Client: This site sets a mixed chemical problem. Its strands offer a nonpolar surface around L7, C9 and C38, but K40 brings positive charge, E78 and E79 bring negative charge, and the T58-W59 loop adds polar groups beside an aromatic ring. A binder must cover the greasy parts without stranding the polar ones. The target is a Peptidase C1A papain C-terminal domain-containing protein from Rhabditida.

Target sequence: MSYGPVLACFTLYEDFQHYTSGIYKTDETRSLQLYGHCAKLMGWGEERGVKYWLYANTWGRDWGEHGFFRIDMSEIPEEVVAGVM

Starting binder, a 93-residue minibinder and our first reference: SPEMNRLVDELFDKLIELHDLVKANPGDKKIHKKLIKKQKKVKDDFRDDMHDELERMRDQGIISEEEYKKYKKLLDRQLDIIQQQFENFVANH

In silico complex, binder last:
Amino acid sequence: MSYGPVLACFTLYEDFQHYTSGIYKTDETRSLQLYGHCAKLMGWGEERGVKYWLYANTWGRDWGEHGFFRIDMSEIPEEVVAGVM
Amino acid sequence: SPEMNRLVDELFDKLIELHDLVKANPGDKKIHKKLIKKQKKVKDDFRDDMHDELERMRDQGIISEEEYKKYKKLLDRQLDIIQQQFENFVANH
């Protein structure tokens, strides 16, 4: 599932630096909050009952899932200037 | 807004290219400084284009004057994050 690309920003935590694949969820009890990060929100989906947001990162096509990453939908991005408007 | 979606796609294509150039020139502080300057221009051009589109939407009654002001402030804050994240990326490469 997808809709038009939007600029979305969220808090980057230390454990995101180790992301390689799968649906990421930070462990806020064990991970340090670092700084803000913006990526291109492409859409959302569900895998085996877990809902996620799909983002395109800017760190290269060999990073993450071919340049993309997925985040558990409980990690709500900051409000964006919406391509949804 | 299809125009805003297009502008976001265009921005991210340019950002990806800039990140790739940083990675291709590891530790080259002279090139990295030039890339930071180029990223600022890409960001500023995107800001101007988005502000123009927001202004057209306000003038056409699609958004209110208050929504126009709100969206401009939000965009400016998010572009500051984009600039900082690129500078952090450069510092780590």
């Amino acid at each position: 599932m997808s809709y038009g690309p939007v600029l979305a920003c969220f808090t980057l935590y230390e454990d995101f630096q180790h992301y390689t694949s799968g649906i990421y969820k930070t462990d806020e009890t064990r991970s340090l909050q670092l700084y803000g990060h913006c990526a291109k929100l492409m859409g959302w989906g569900e895998e085996r009952g877990v809902k996620y947001w799909l983002y395109a990162n800017t760190w290269g096509r060999d990073w993450g899932e071919h340049g993309f990453f997925r985040i558990d939908m409980s990690e709500i991005p900051e409000e964006v200037v919406a391509g949804v408007m | 807004s299809p125009e805003m979606n297009r502008l976001v796609d265009e921005l991210f294509d340019k950002l990806i290219e800039l990140h790739d150039l940083v990675k291709a020139n590891p530790g080259d502080k002279k090139i990295h400084k030039k890339l930071i300057k180029k990223q600022k221009k890409v960001k500023d051009d995107f800001r101007d284009d988005m502000h123009d589109e927001l202004e057209r939407m306000r003038d056409q009654g699609i958004i209110s004057e208050e929504e126009y002001k709100k969206y401009k402030k939000l965009l400016d804050r998010q572009l500051d994050i984009i600039q900082q994240q690129f500078e952090n990326f450069v510092a780590n490469h």

Consultant: Everything here, structures and outcomes alike, is computed; no assay stands behind it, and whether any design really binds is unknown. In the starting model, helices 1 and 3 carry most of the interface.

Client: Begin with H19T, in helix 1. What does the replacement do?

Consultant: It is predicted to be harmless, with no real change, so the reference stays. H19 hydrogen-bonds to the target's T58 and rests against it. T19 still touches T58 and hydrogen-bonds to its backbone. Probably the smaller polar side chain does much the same job.

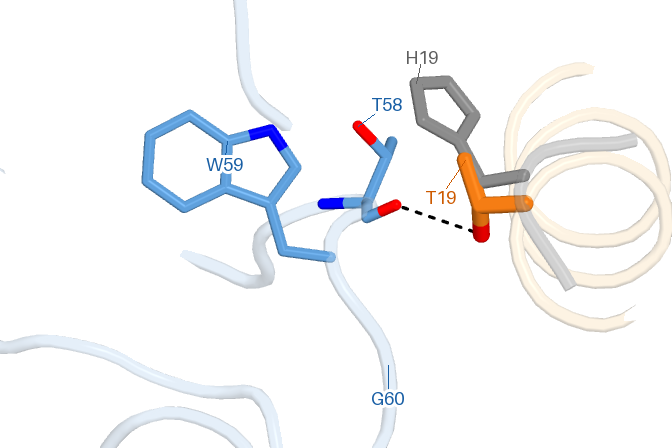
Close-up of H19T, with the old side chain gray, the new one orange and the target's T58, W59 and G60 blue. In every panel, a dashed line is a polar contact in that particular model; the discussion ignores those that don't recur across predictions.

Client: And Y71F/I81H/N88I, all in helix 3?

Consultant: This triple mutant scores below the reference, which stays. F71 keeps Y71's contact with the target's M85, and I88 gains one with Y35. I81 covers G36, H37 and C38; H81 touches C9, G36 and C38. A more polar ring on this largely nonpolar patch may cost something, but the three replacements can't be separated.

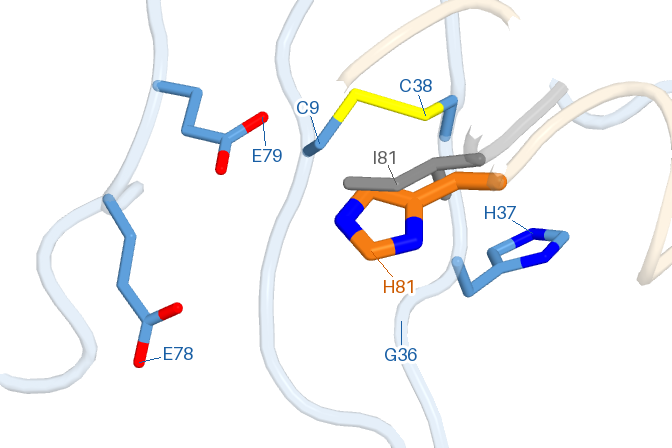
Close-up of I81H with the target's C9, G36, H37, C38, E78 and E79.

Client: What about L75R, also in helix 3?

Consultant: A predicted loss, so the reference is unchanged. L75 only grazes the target's L7, and R75 makes no lasting contact at all. Putting a charge beside a nonpolar patch is a plausible cause, though so slight a contact explains little by itself.

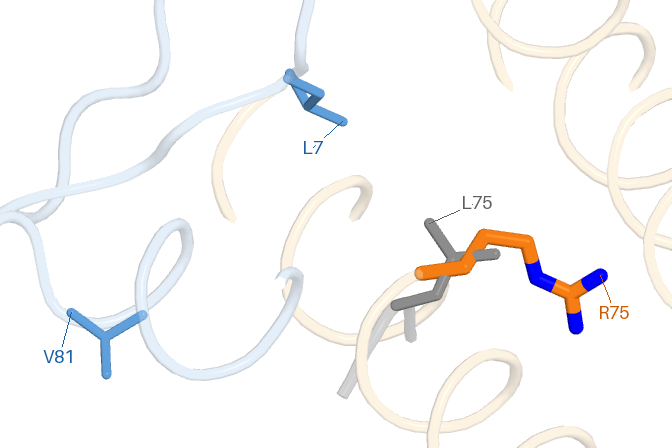
Close-up of L75R with the target's L7 and V81.

Client: Now H19Y/I82L, which pairs helix 1 with helix 3.

Consultant: The double mutant comes out ahead in the prediction and becomes the reference. Y19 gives up H19's hydrogen bond to T58 but lies against both T58 and W59 of the target. L82 keeps I82's contact with L7 and loses the one with C38. The larger aromatic surface of Y19 may help, yet the pair was not split.

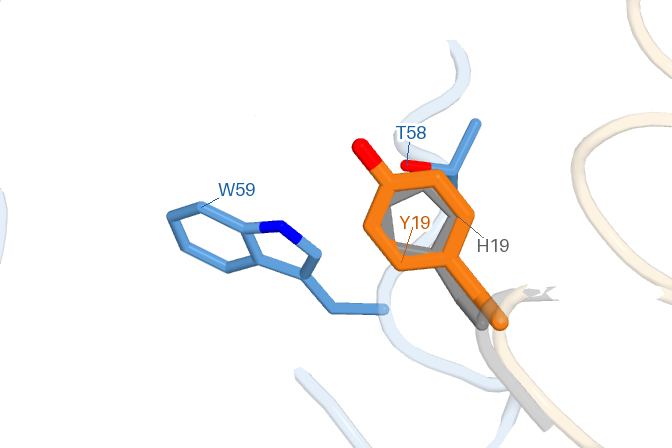
Close-up of H19Y with the target's T58 and W59.

Client: On that new reference, how does L54F in helix 2 fare?

Consultant: It makes no real difference in the prediction, and the reference stays. L54 has no steady contact here, whereas F54 reaches the target's V81. One more nonpolar contact at this spot seems to add little.

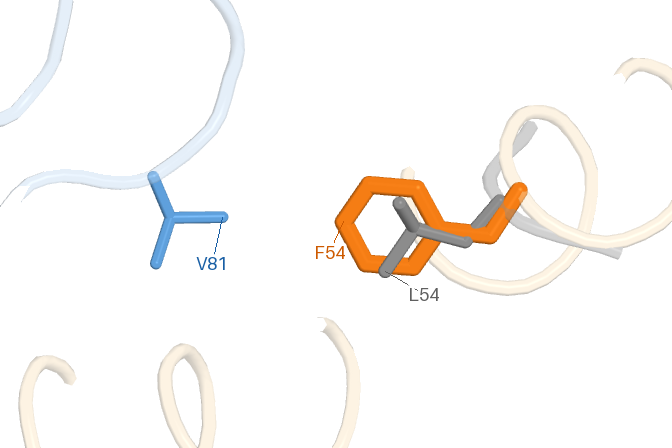
Close-up of L54F with the target's V81.

Client: F12Y/F89L changes an aromatic residue in helix 1 and another in helix 3. The result?

Consultant: A large predicted loss; the reference holds. F12 sits against L7, A39, K40 and T58 of the target. Y12 hydrogen-bonds to the backbone of A56 and N57 but no longer touches L7 or A39. L89 loses F89's contact with W59. Less nonpolar cover could explain the drop, with the blame unassigned between the two.

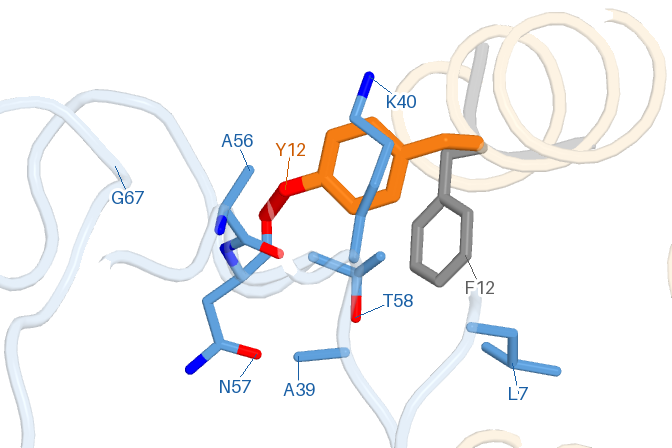
Close-up of F12Y with the target's L7, A39, K40, A56, N57, T58 and G67.

Client: Next, N5I/N88F, again split between helices 1 and 3.

Consultant: This mutant is expected to hurt, and the reference is kept. N5 touches the target's G4 and P5 and hydrogen-bonds to the backbone of P5; I5 holds none of that. F88 gains contact with Y35. Isoleucine can't replace a side-chain hydrogen bond, which may matter here, but the mutant doesn't isolate N5I.

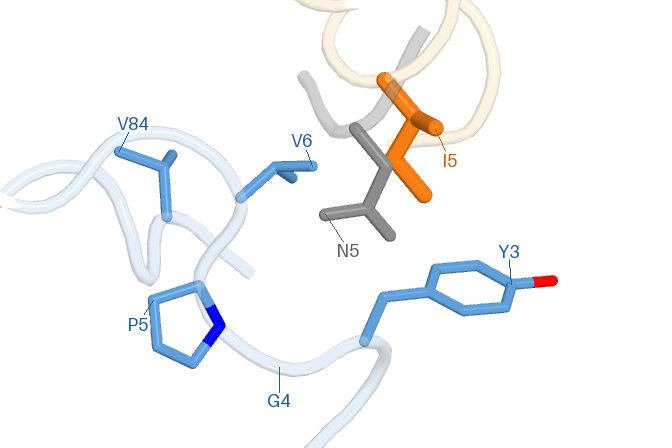
Close-up of N5I with the target's Y3, G4, P5, V6 and V84.

Client: Then F12Q/I16H/I81Q, three nonpolar residues made polar: two in helix 1, one in helix 3.

Consultant: It scores far below the reference, which remains. F12 covers L7, A39, K40 and T58, I16 touches T58, and I81 covers G36, H37 and C38. The model is too unsure of the new side chains' placement for their contacts to be read. Losing nonpolar surface at three places is a likely reason, with no way to rank them.

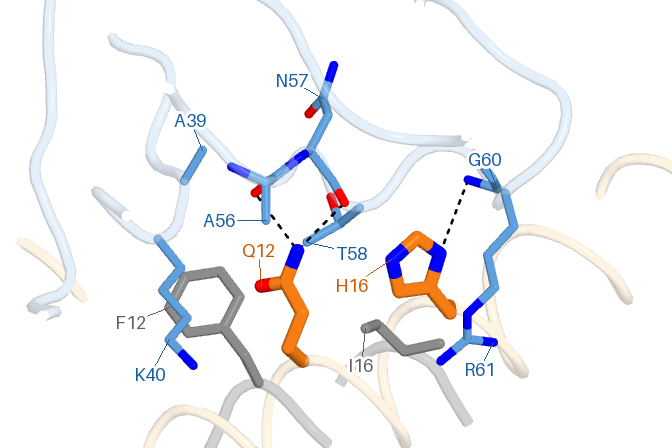
Close-up of F12Q and I16H with the target's A39, K40, A56, N57, T58, G60 and R61.

Client: What of P2H/M4L/L74T, with two replacements early in helix 1 and one in helix 3?

Consultant: The triple mutant is predicted to be helpful and becomes the reference. Its direct contacts don't explain why. Neither P2 nor H2 has a steady contact, L4 loses M4's hold on the target's V84, and T74 keeps V80 and V81 but drops E79. Elsewhere, the binder's M50 gains V81 and L82 gains C38. No single replacement can take the credit.

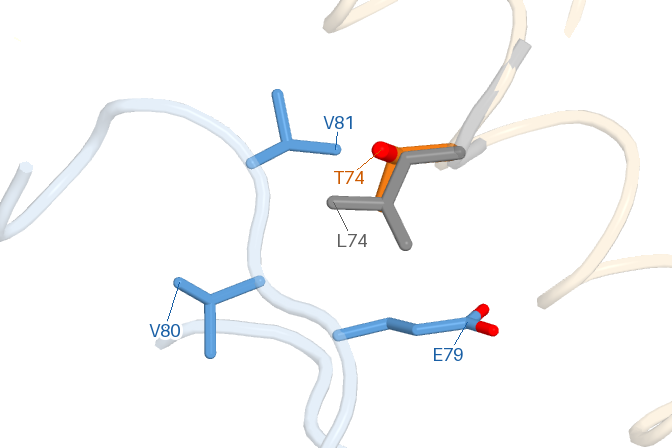
Close-up of L74T with the target's E79, V80 and V81.

Client: L54F again, but now on this reference?

Consultant: Again no real change in the prediction, so the reference stays. L54 now touches the target's V81; F54 touches V80 and V81, while M50 lets go of V81. The bigger ring may simply trade one nonpolar contact for another.

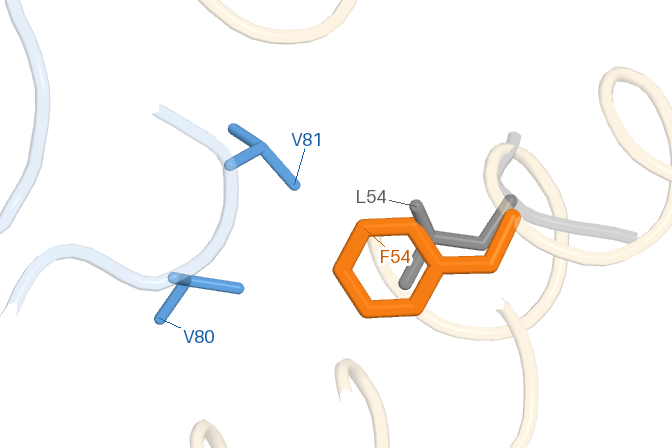
Close-up of L54F with the target's V80 and V81.

Client: F46P, in helix 2?

Consultant: It falls behind in the prediction, and the reference is retained. F46 makes only a faint contact with the target's L7, and P46 makes none. Contacts from N5 and V8 to P5, and from M50 to V81, also disappear. Proline tends to disrupt helices, so the damage may lie in the binder's shape more than in the contact at 46.

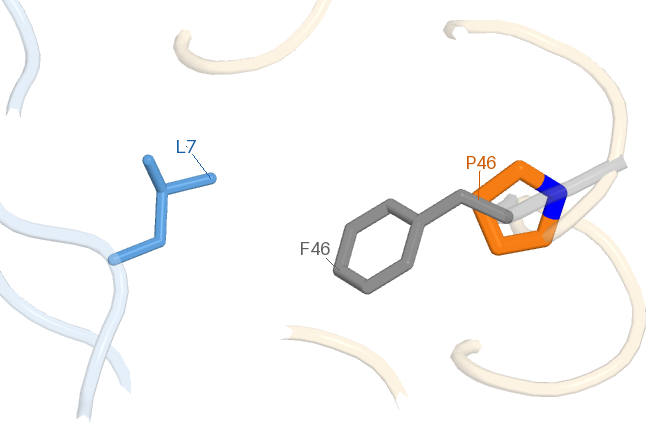
Close-up of F46P with the target's L7.

Client: Consider N5I/Y19Q/Y71Q: two positions in helix 1, one in helix 3.

Consultant: A large predicted loss, leaving the reference in place. I5 still lies on the target's G4 and P5 but lacks N5's hydrogen bond to the backbone of P5. Q19 hydrogen-bonds to T58 yet loses Y19's contact with W59. Q71 only skims V81 and A82, which Y71 holds firmly. Lost aromatic surface may contribute, but the three share the result.

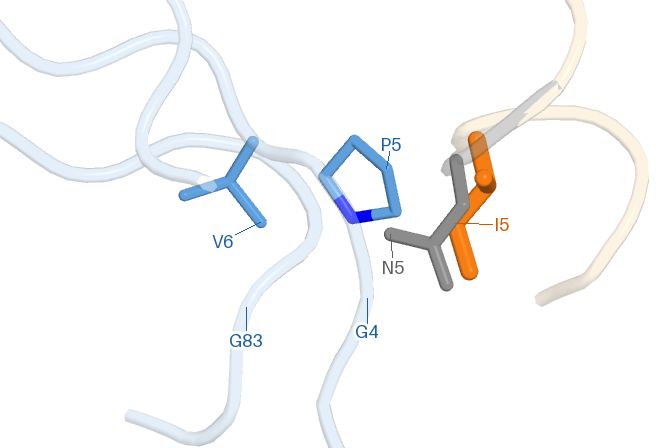
Close-up of N5I with the target's G4, P5, V6 and G83.

Client: D9E, in helix 1, keeps the charge and lengthens the side chain. Does that matter?

Consultant: Not in the prediction: the two score alike, and the reference stays. D9 and E9 both touch the target's P5 and form a salt bridge with K40. Negative charge seems to be what counts here, with either length able to supply it.

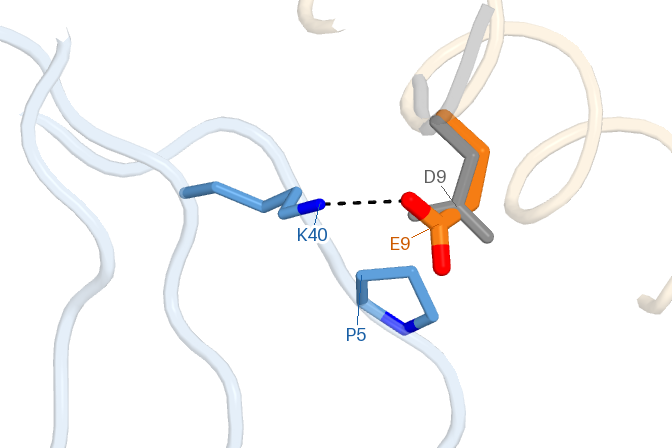
Close-up of D9E with the target's P5 and K40.

Client: T74V, in helix 3?

Consultant: This replacement is expected to help, and the mutant is the new reference. T74 touches the target's V80 and V81; V74 touches both and E79 as well. Since T74V is the only replacement, the predicted gain is its own. A fully nonpolar side chain probably suits the two valines better than one with a hydroxyl.

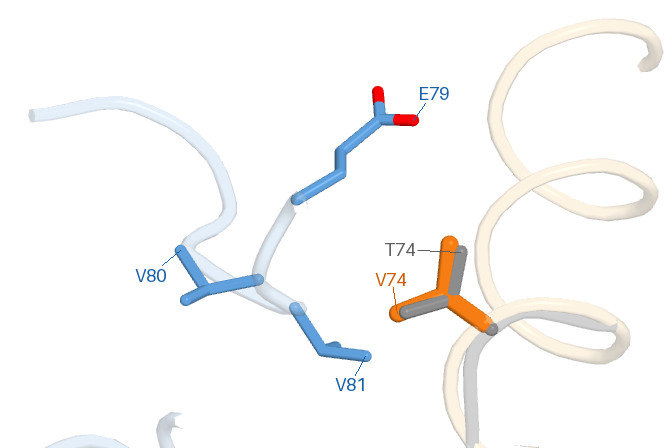
Close-up of T74V with the target's E79, V80 and V81.

Client: And I62W/I81L, in a loop and in helix 3?

Consultant: The pair is predicted to be harmless, neither better nor worse, so the reference stands. W62 firms up I62's slight contact with the target's V84. L81 keeps C9 and C38 but loses G36 and H37. Both side chains at 81 are nonpolar, which may be why the swap is tolerated, though a gain at 62 could mask a cost.

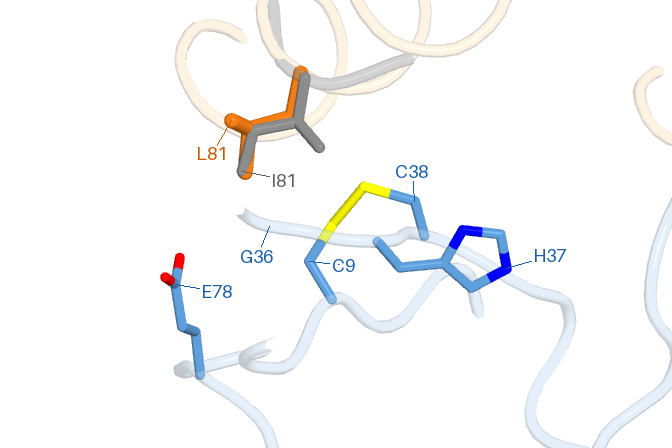
Close-up of I81L with the target's C9, G36, H37, C38 and E78.

Client: Q78R, in the middle of helix 3?

Consultant: It scores below the reference, which is kept. Q78 hydrogen-bonds to the backbone of the target's L7 and rests on L7 and C9. R78 hydrogen-bonds to the backbone of L7 and V80 and touches C9 and V84, while M50 and L54 both lose V81. An extra hydrogen bond doesn't rescue it; arginine's bulk and charge may fit this nonpolar area poorly.

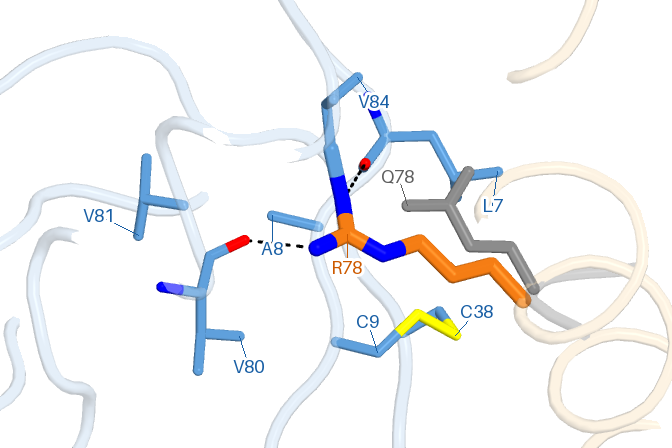
Close-up of Q78R with the target's L7, A8, C9, C38, V80, V81 and V84.

Client: M57K/Q85A, in helices 2 and 3?

Consultant: No real change in the prediction, and the reference stays. K57 loses M57's faint contact with the target's G83. Q85 hydrogen-bonds to the backbone of C38 and touches H37 and C38; A85 only grazes G36 and H37. That hydrogen bond may therefore be worth little, unless M57K offsets its loss.

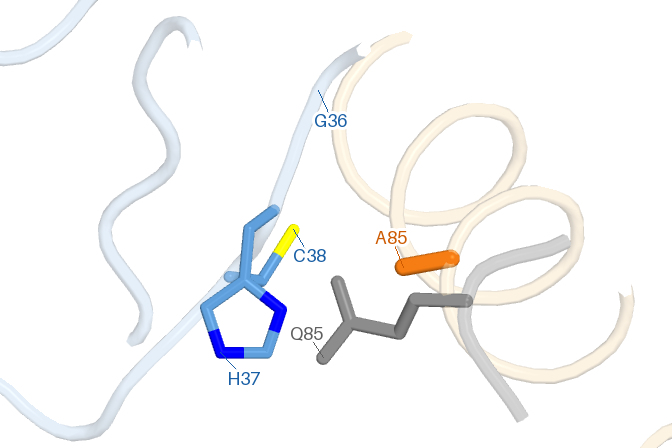
Close-up of Q85A with the target's G36, H37 and C38.

Client: So which design leads overall?

Consultant: The T74V mutant, which also carries P2H, M4L, H19Y and I82L. It is predicted to be far better than the starting binder, with a confidently modelled interface.

Final binder: SHELNRLVDELFDKLIELYDLVKANPGDKKIHKKLIKKQKKVKDDFRDDMHDELERMRDQGIISEEEYKKYKKVLDRQLDILQQQFENFVANH

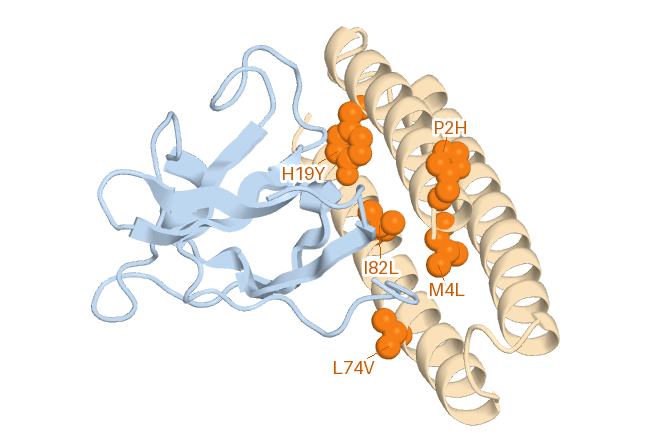
The whole final complex, target pale blue and binder pale orange, with the side chains that differ from the start as orange spheres.

Client: What does this target want from a binder?

Consultant: The predictions favor nonpolar cover over the strands, with polar groups only where they have a partner. In helix 1, they favor keeping F12 against L7, A39, K40 and T58, since both mutants that alter it score far below, though never alone. An aromatic Y19 beside T58 and W59 looks favorable, and N5 looks worth keeping for its hydrogen bond to P5; both lessons come from combined replacements. Position 9 wants an acid for K40, of either length.

In helix 3, position 74 wants valine rather than threonine against V80 and V81, and position 78 wants glutamine rather than arginine. Position 81 seems to want a nonpolar side chain, as leucine is tolerated while histidine and glutamine appear only in losing combinations. K70 and R77 form salt bridges with E79 and E78 in the final model, a sensible match of charges that no replacement tests. In helix 2, either leucine or phenylalanine serves at 54.

What to avoid, by the same predictions, is arginine at 75 or 78, proline at 46, and polar side chains in place of the nonpolar residues that cover the strands.